Side-chain substitutions in a minibinder against a sigma-70 region 2 protein

Our target is an RNA polymerase sigma-70 region 2 domain-containing protein from Planococcaceae: MTIDEKLMTGILNREEQALSELYDRYHRILWNIARQNNPDQSVCEQLVTHVFRTVWTKPQDFMQNRKLLAMLIECCQSQNMISTNKI

Our starting design is a minibinder of 94 residues: QSVANMSKKAKKKIRKKLKKQVKKLKKMLKKLKKKAAAAGGSSAKLLAKYGMTEADLEDFDEILDALEEFESIETMWNIISNLEKKLTAFLAAN

The site on the target is mostly helical. It offers nonpolar side chains at I29, I33, L69, A70 and I73, along with the charges of R28 and E74, and a loop adds the positive pair R66 and K67. The binder meets this surface with its third helix, its fourth helix and the loop between them.

All the structures here are modeled, so every effect on binding is a prediction rather than a measurement. In each round we compare a variant with the best design so far, which I'll call the reference.

We begin with A66Y. In the binder's third helix, A66 rests against the target's L69 and A70. Relative to the reference, A66Y is predicted to make a far poorer binder. The variant has no reliable placement on the target, so we have no new contacts to read. My inference is that a space suited to a methyl group cannot take a tyrosine ring. We keep alanine.

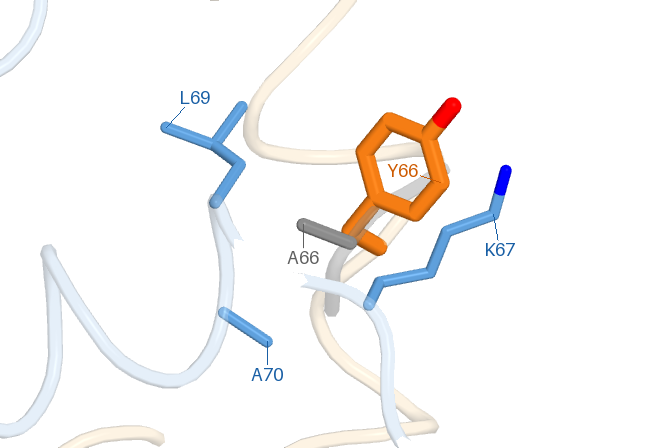
A66Y near target K67, L69 and A70, with the old side chain gray, the new one orange and the target's residues blue. Throughout, dashed lines are the polar contacts of just the one model drawn; the description keeps to bonds found in a majority of the models.

Round two is F70Y+T75Q. The binder's loop residue F70 lies against target A70, I73 and E74, while T75, in its fourth helix, touches target Q77. Carrying both substitutions, the binder is expected to interact far more weakly than the reference does. No convincing complex emerges. One substitution adds a hydroxyl and the other lengthens a polar side chain, but this round cannot separate their effects. Neither is kept.

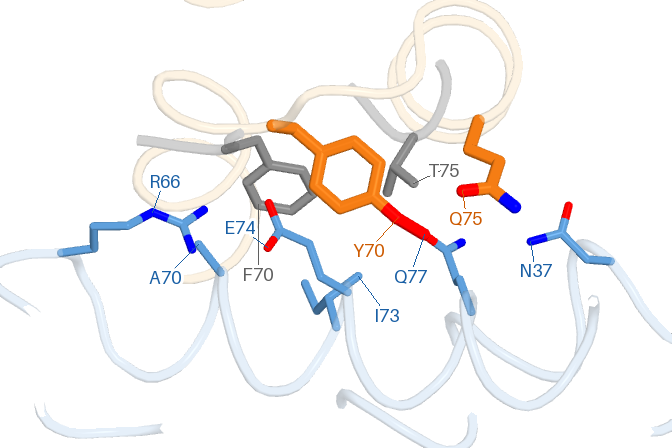
F70Y+T75Q with target residues including A70, I73, E74 and Q77.

Next comes D59I. In the third helix, D59 forms a salt bridge with target R28 and touches target I29. Placed in the reference, D59I leaves predicted binding about where it was. The isoleucine contacts target R28, I29 and N32, and additions elsewhere include binder I63 against target I33. Extra packing may offset the lost salt bridge. The reference stays as it is.

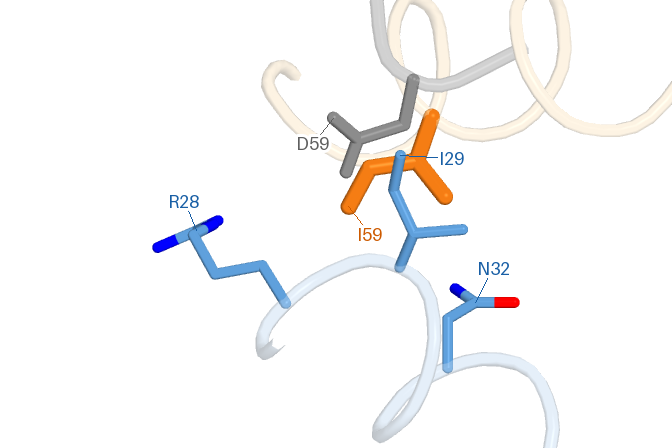
D59I beside target R28, I29 and N32.

Now we take F70Y alone, changing the ring that sits on target A70, I73 and E74. This variant's affinity is estimated to be far lower than that of the reference, and its bound position is uncertain. So the tyrosine is enough to cause a large loss without T75Q. Its hydroxyl may crowd this partly nonpolar patch, or be buried there without a partner. We set it aside.

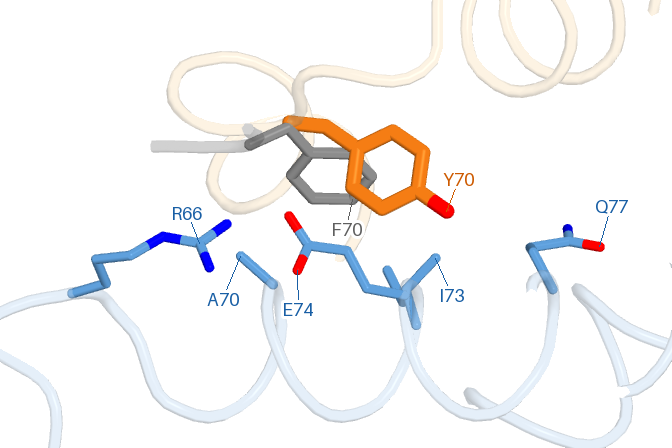
F70Y among target R66, A70, I73, E74 and Q77.

Round five is I63N+E71Q. The third helix's I63 leans on target I29. In the binder's loop, E71 makes a salt bridge with target R66 and a backbone hydrogen bond with target E74, whose like charge lies nearby. Here's my read on the prediction: probably a large loss in affinity. The model finds no dependable binding arrangement. Losing either a nonpolar contact or a charge pair could matter, and we carry neither substitution forward.

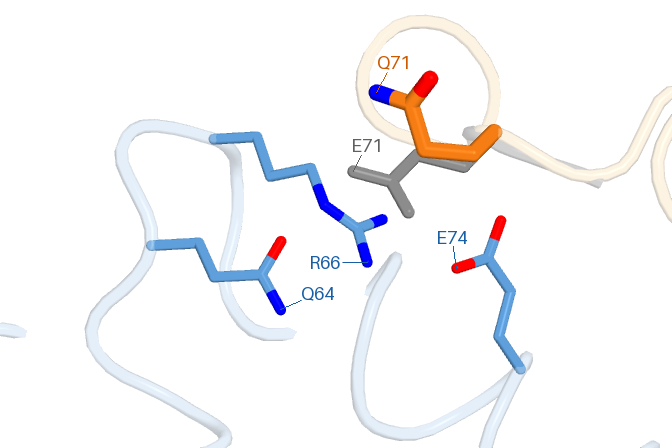
E71Q near target Q64, R66 and E74, with the variant laid onto the earlier design's pose.

With E71S+S72L we change two neighbors in the loop. Binder E71 pairs with target R66, S72 rests on target E74, and both make backbone hydrogen bonds with that glutamate. Relative to the reference, the pair makes a much poorer binder in the model. With no trustworthy complex to inspect, I can only suggest that the loop's polar contacts are disturbed, by either substitution or both. The reference stands.

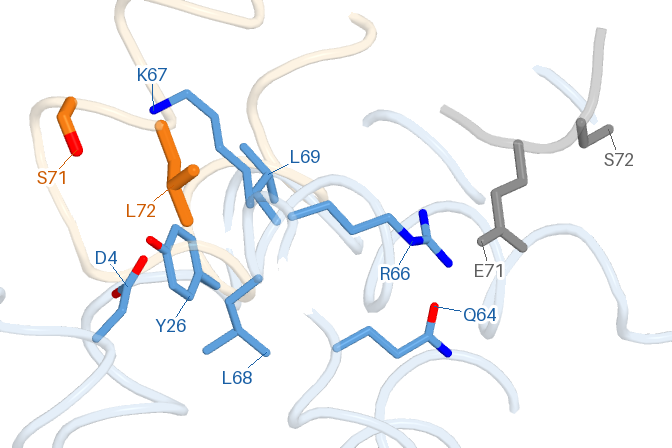
E71S+S72L laid onto the earlier design's pose, with target residues including Q64, R66 and K67.

Round seven, F70R, returns to the phenylalanine on target A70, I73 and E74. Carrying arginine, the binder forms a computed interaction far weaker than that of the reference, and it cannot be placed with confidence. You might imagine arginine pairing with target E74, but the cost of pressing a charge against the target's A70 and I73 probably dominates. We drop it.

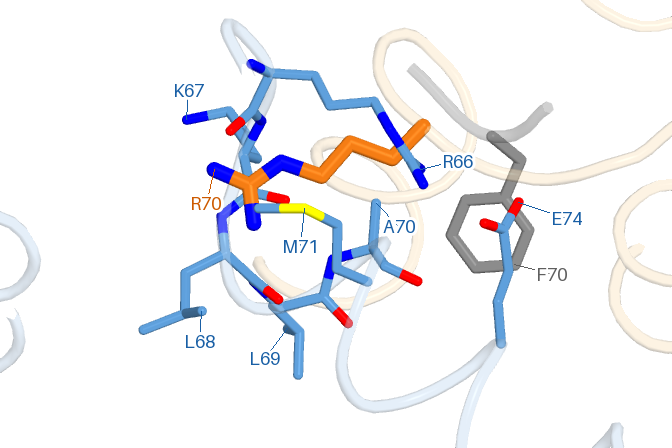
F70R laid onto the earlier design's pose, with target residues including L69, A70 and E74.

D59E lengthens the acid that pairs with target R28 and touches target I29. In the reference, it leaves modeled binding essentially unchanged. Glutamate keeps both interactions, while binder T53 gains a hydrogen bond and binder D56 a salt bridge to target R28. Perhaps competition from water makes further polar contacts here worth little. We stay with aspartate.

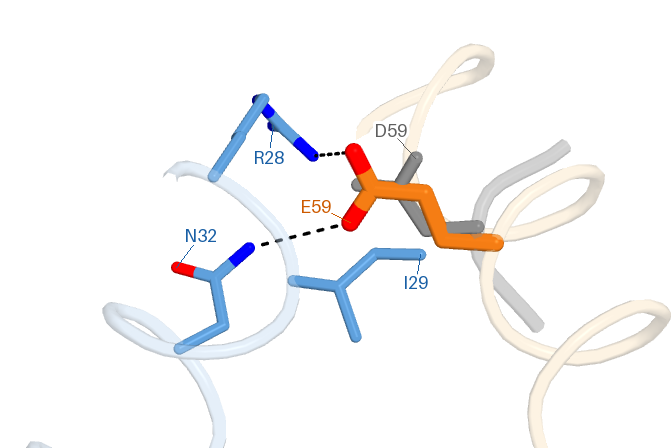
D59E alongside target R28, I29 and N32.

Round nine is E62M, at a third-helix glutamate that lies against target I29. The variant's affinity is estimated to be higher than that of the reference. Methionine keeps that contact and also reaches target Y26. Elsewhere, binder A66 picks up target K67, and binder I79 shifts from target I33 to I73. A flexible nonpolar chain plausibly suits an aromatic ring and an isoleucine better than a carboxylate does. This variant becomes the reference.

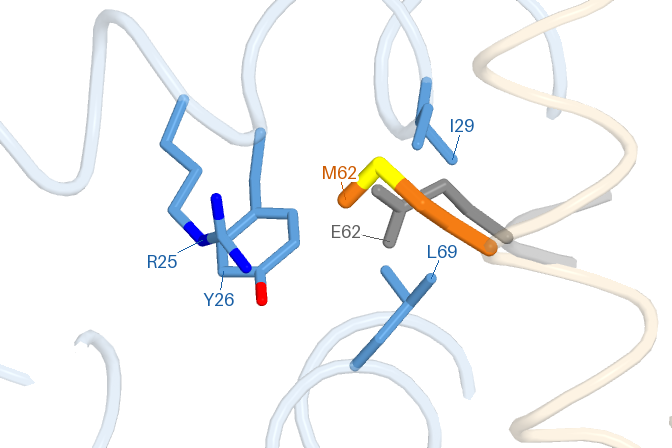
E62M with target R25, Y26, I29 and L69.

Next door, I63S replaces the binder isoleucine that also touches target I29. My read on the prediction is that we probably lose a great deal of affinity. The binder no longer settles into a credible position. Serine is small and polar, so it likely gives up nonpolar packing, which would fit the earlier result with I63N+E71Q too. Isoleucine stays.

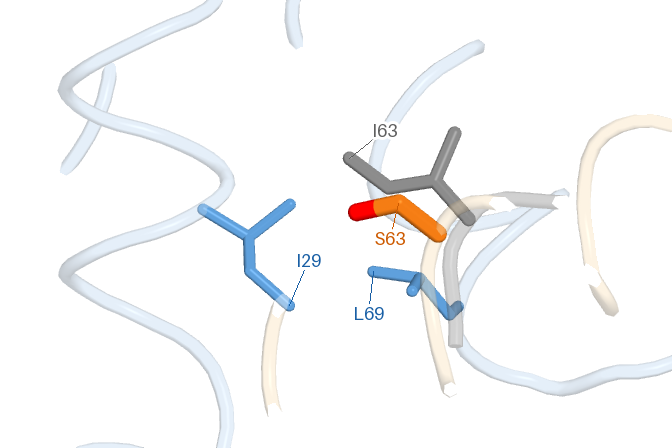
I63S near target I29 and L69.

I63V trims that same side chain on target I29 by one carbon. Relative to the reference, it is predicted to make a roughly equivalent binder. Valine still touches target I29, although binder I79 loses contact with target I73. Branched, nonpolar character seems to matter more here than exact length. The reference is unchanged.

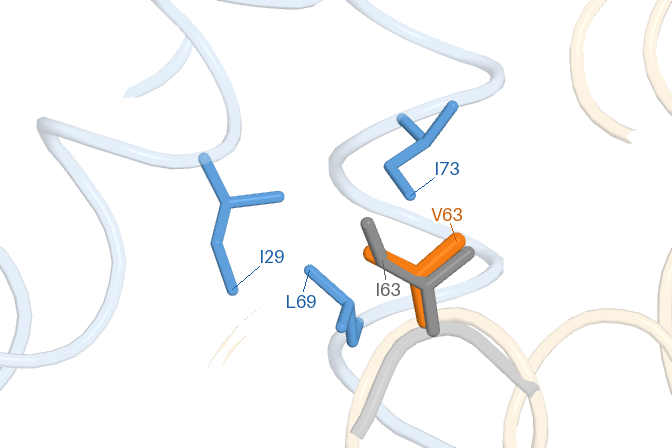
I63V with target I29, L69 and I73.

Round twelve is M62D+F70R. Binder M62 covers target Y26 and I29, and binder F70 covers target A70, I73 and E74. With this pair, the binder's modeled interaction is far weaker than that of the reference, and no clear binding mode remains. F70R already produces a large predicted loss alone, so we cannot tell what the aspartate contributes. Both are discarded.

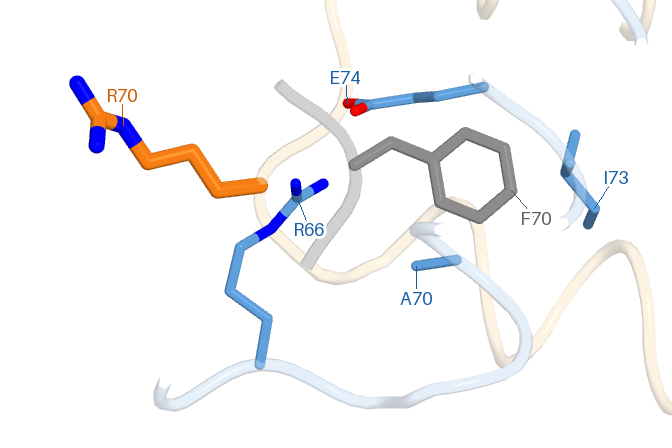
F70R from this pair, beside target R66, A70, I73 and E74.

Now consider F70M, again at the loop position facing target A70, I73 and E74. Placed in the reference, it shifts predicted binding favorably. Methionine touches the same target residues, while binder A66 loses target K67 and binder I79 loses target I73, so the contacts alone don't explain the gain. A flexible chain may fit better than the ring while staying nonpolar, without tyrosine's hydroxyl or arginine's charge. The reference now carries E62M+F70M.

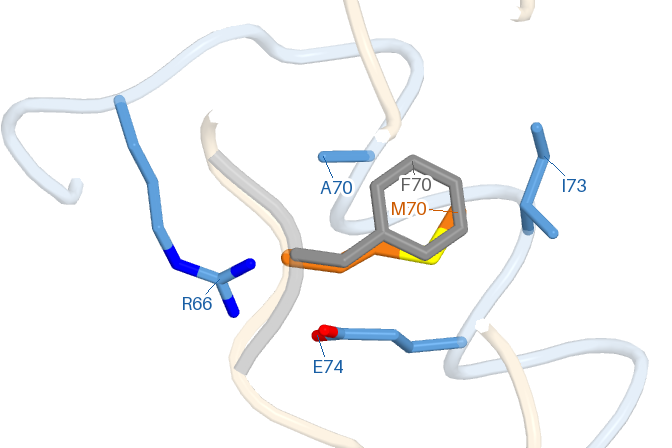
F70M among target R66, A70, I73 and E74.

A55E changes a third-helix alanine that only grazes target R28. The variant's affinity is estimated to be close to that of the reference. The glutamate does lie against that arginine and form a salt bridge, but the arginine already has binder D59 as a partner, and another acid may add little. We retain alanine.

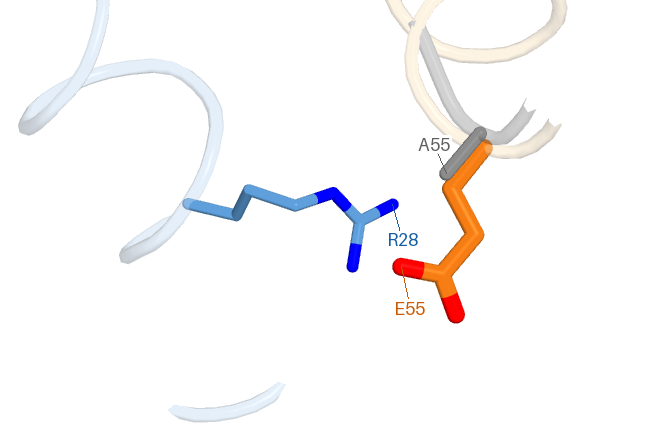
A55E next to target R28.

Round fifteen is E69D+W77M. At the end of the third helix, E69 touches target R66 and K67, with hydrogen bonds involving backbone atoms to each. W77, in the fourth helix, has no consistent target contact. Here's my read on the computed result: probably a gain in affinity. Aspartate preserves those interactions and adds a salt bridge with target K67, while M77 likewise finds no steady partner on the target. The shorter acid may position its charge better, but W77M could act through the binder's own structure, so neither gets sole credit. Both join the reference.

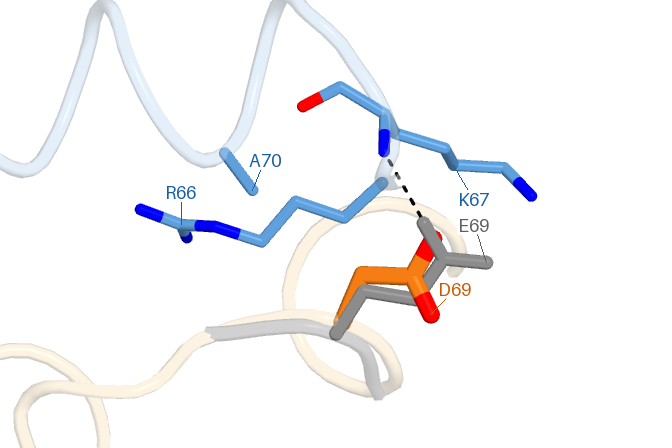
E69D with target R66, K67 and A70.

D59I+M70I replaces the aspartate on target R28 and I29 and the methionine on target A70, I73 and E74. Relative to the reference, the pair is expected to make a comparable binder. Binder I70 keeps methionine's contacts, and I59 trades the salt bridge for packing that extends to target N32. Elsewhere, binder D56 hydrogen-bonds to target N32 and binder I63 and I79 reach target I33, but binder M62 loses target Y26 and binder D65 loses target K67. These shifts may cancel. We adopt neither substitution.

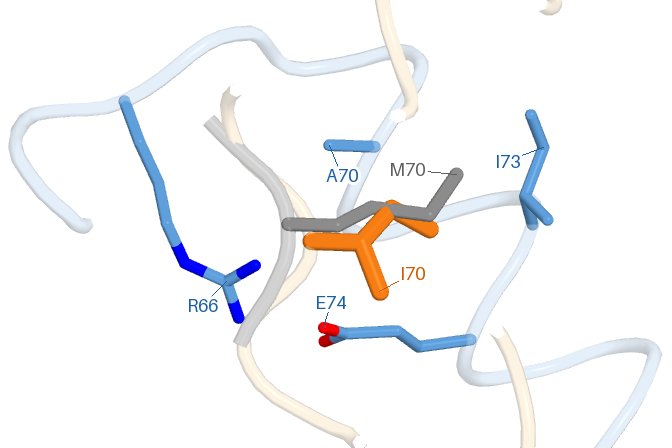
M70I near target R66, A70, I73 and E74.

Round seventeen takes E71Q alone, at the loop glutamate that pairs with target R66. Carrying it, the binder forms a predicted interaction that about matches that of the reference. The salt bridge goes, but glutamine still rests on target R66 and keeps the backbone hydrogen bond with target E74. The charge seems dispensable, which points toward I63N as the trouble in round five, although the reference has changed since then. We keep glutamate.

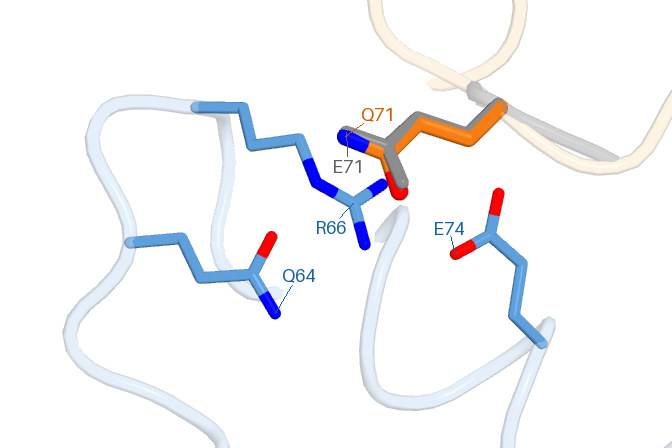
E71Q beside target Q64, R66 and E74.

The best design overall carries E62M+E69D+F70M+W77M. It is predicted to bind far better than the starting design, and its interface is modeled with confidence.

Here is its sequence: QSVANMSKKAKKKIRKKLKKQVKKLKKMLKKLKKKAAAAGGSSAKLLAKYGMTEADLEDFDMILDALEDMESIETMMNIISNLEKKLTAFLAAN

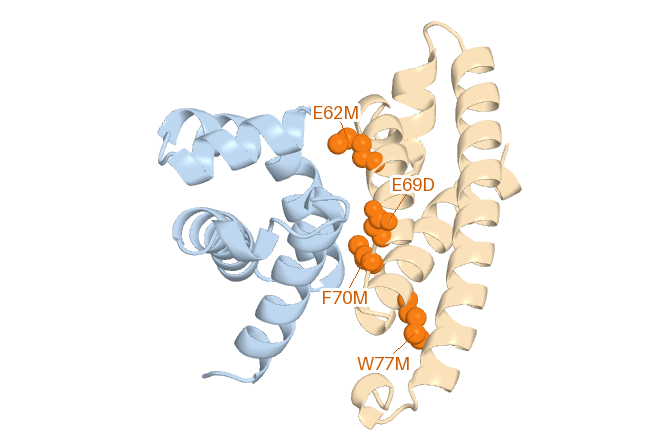
The whole final complex, with the target pale blue, the binder pale orange and the side chains that differ from the start as orange spheres.

So what does this target want? The predictions favor nonpolar side chains over two patches. Around target Y26 and I29, they favor methionine at binder position 62 and isoleucine or valine at 63. Around target L69, A70 and I73, they favor a small residue, alanine, at binder position 66 and methionine at 70, where isoleucine also appears acceptable in the company of D59I.

Polar contacts border those patches. The favored binder presents D69, tested only together with W77M, to the target's R66 and K67, and keeps backbone hydrogen bonds between its positions 71 and 72 and target E74. Its fourth helix adds I79 against target I73 and hydrogen bonds from N78 and N82, though these positions go untested. Adding or removing a salt bridge to target R28 or R66 makes little predicted difference. What the predictions tell us to avoid in the binder is a bulky ring at 66, a small polar residue at 63, a hydroxyl-bearing ring or positive charge at 70, and the combined loop change E71S+S72L.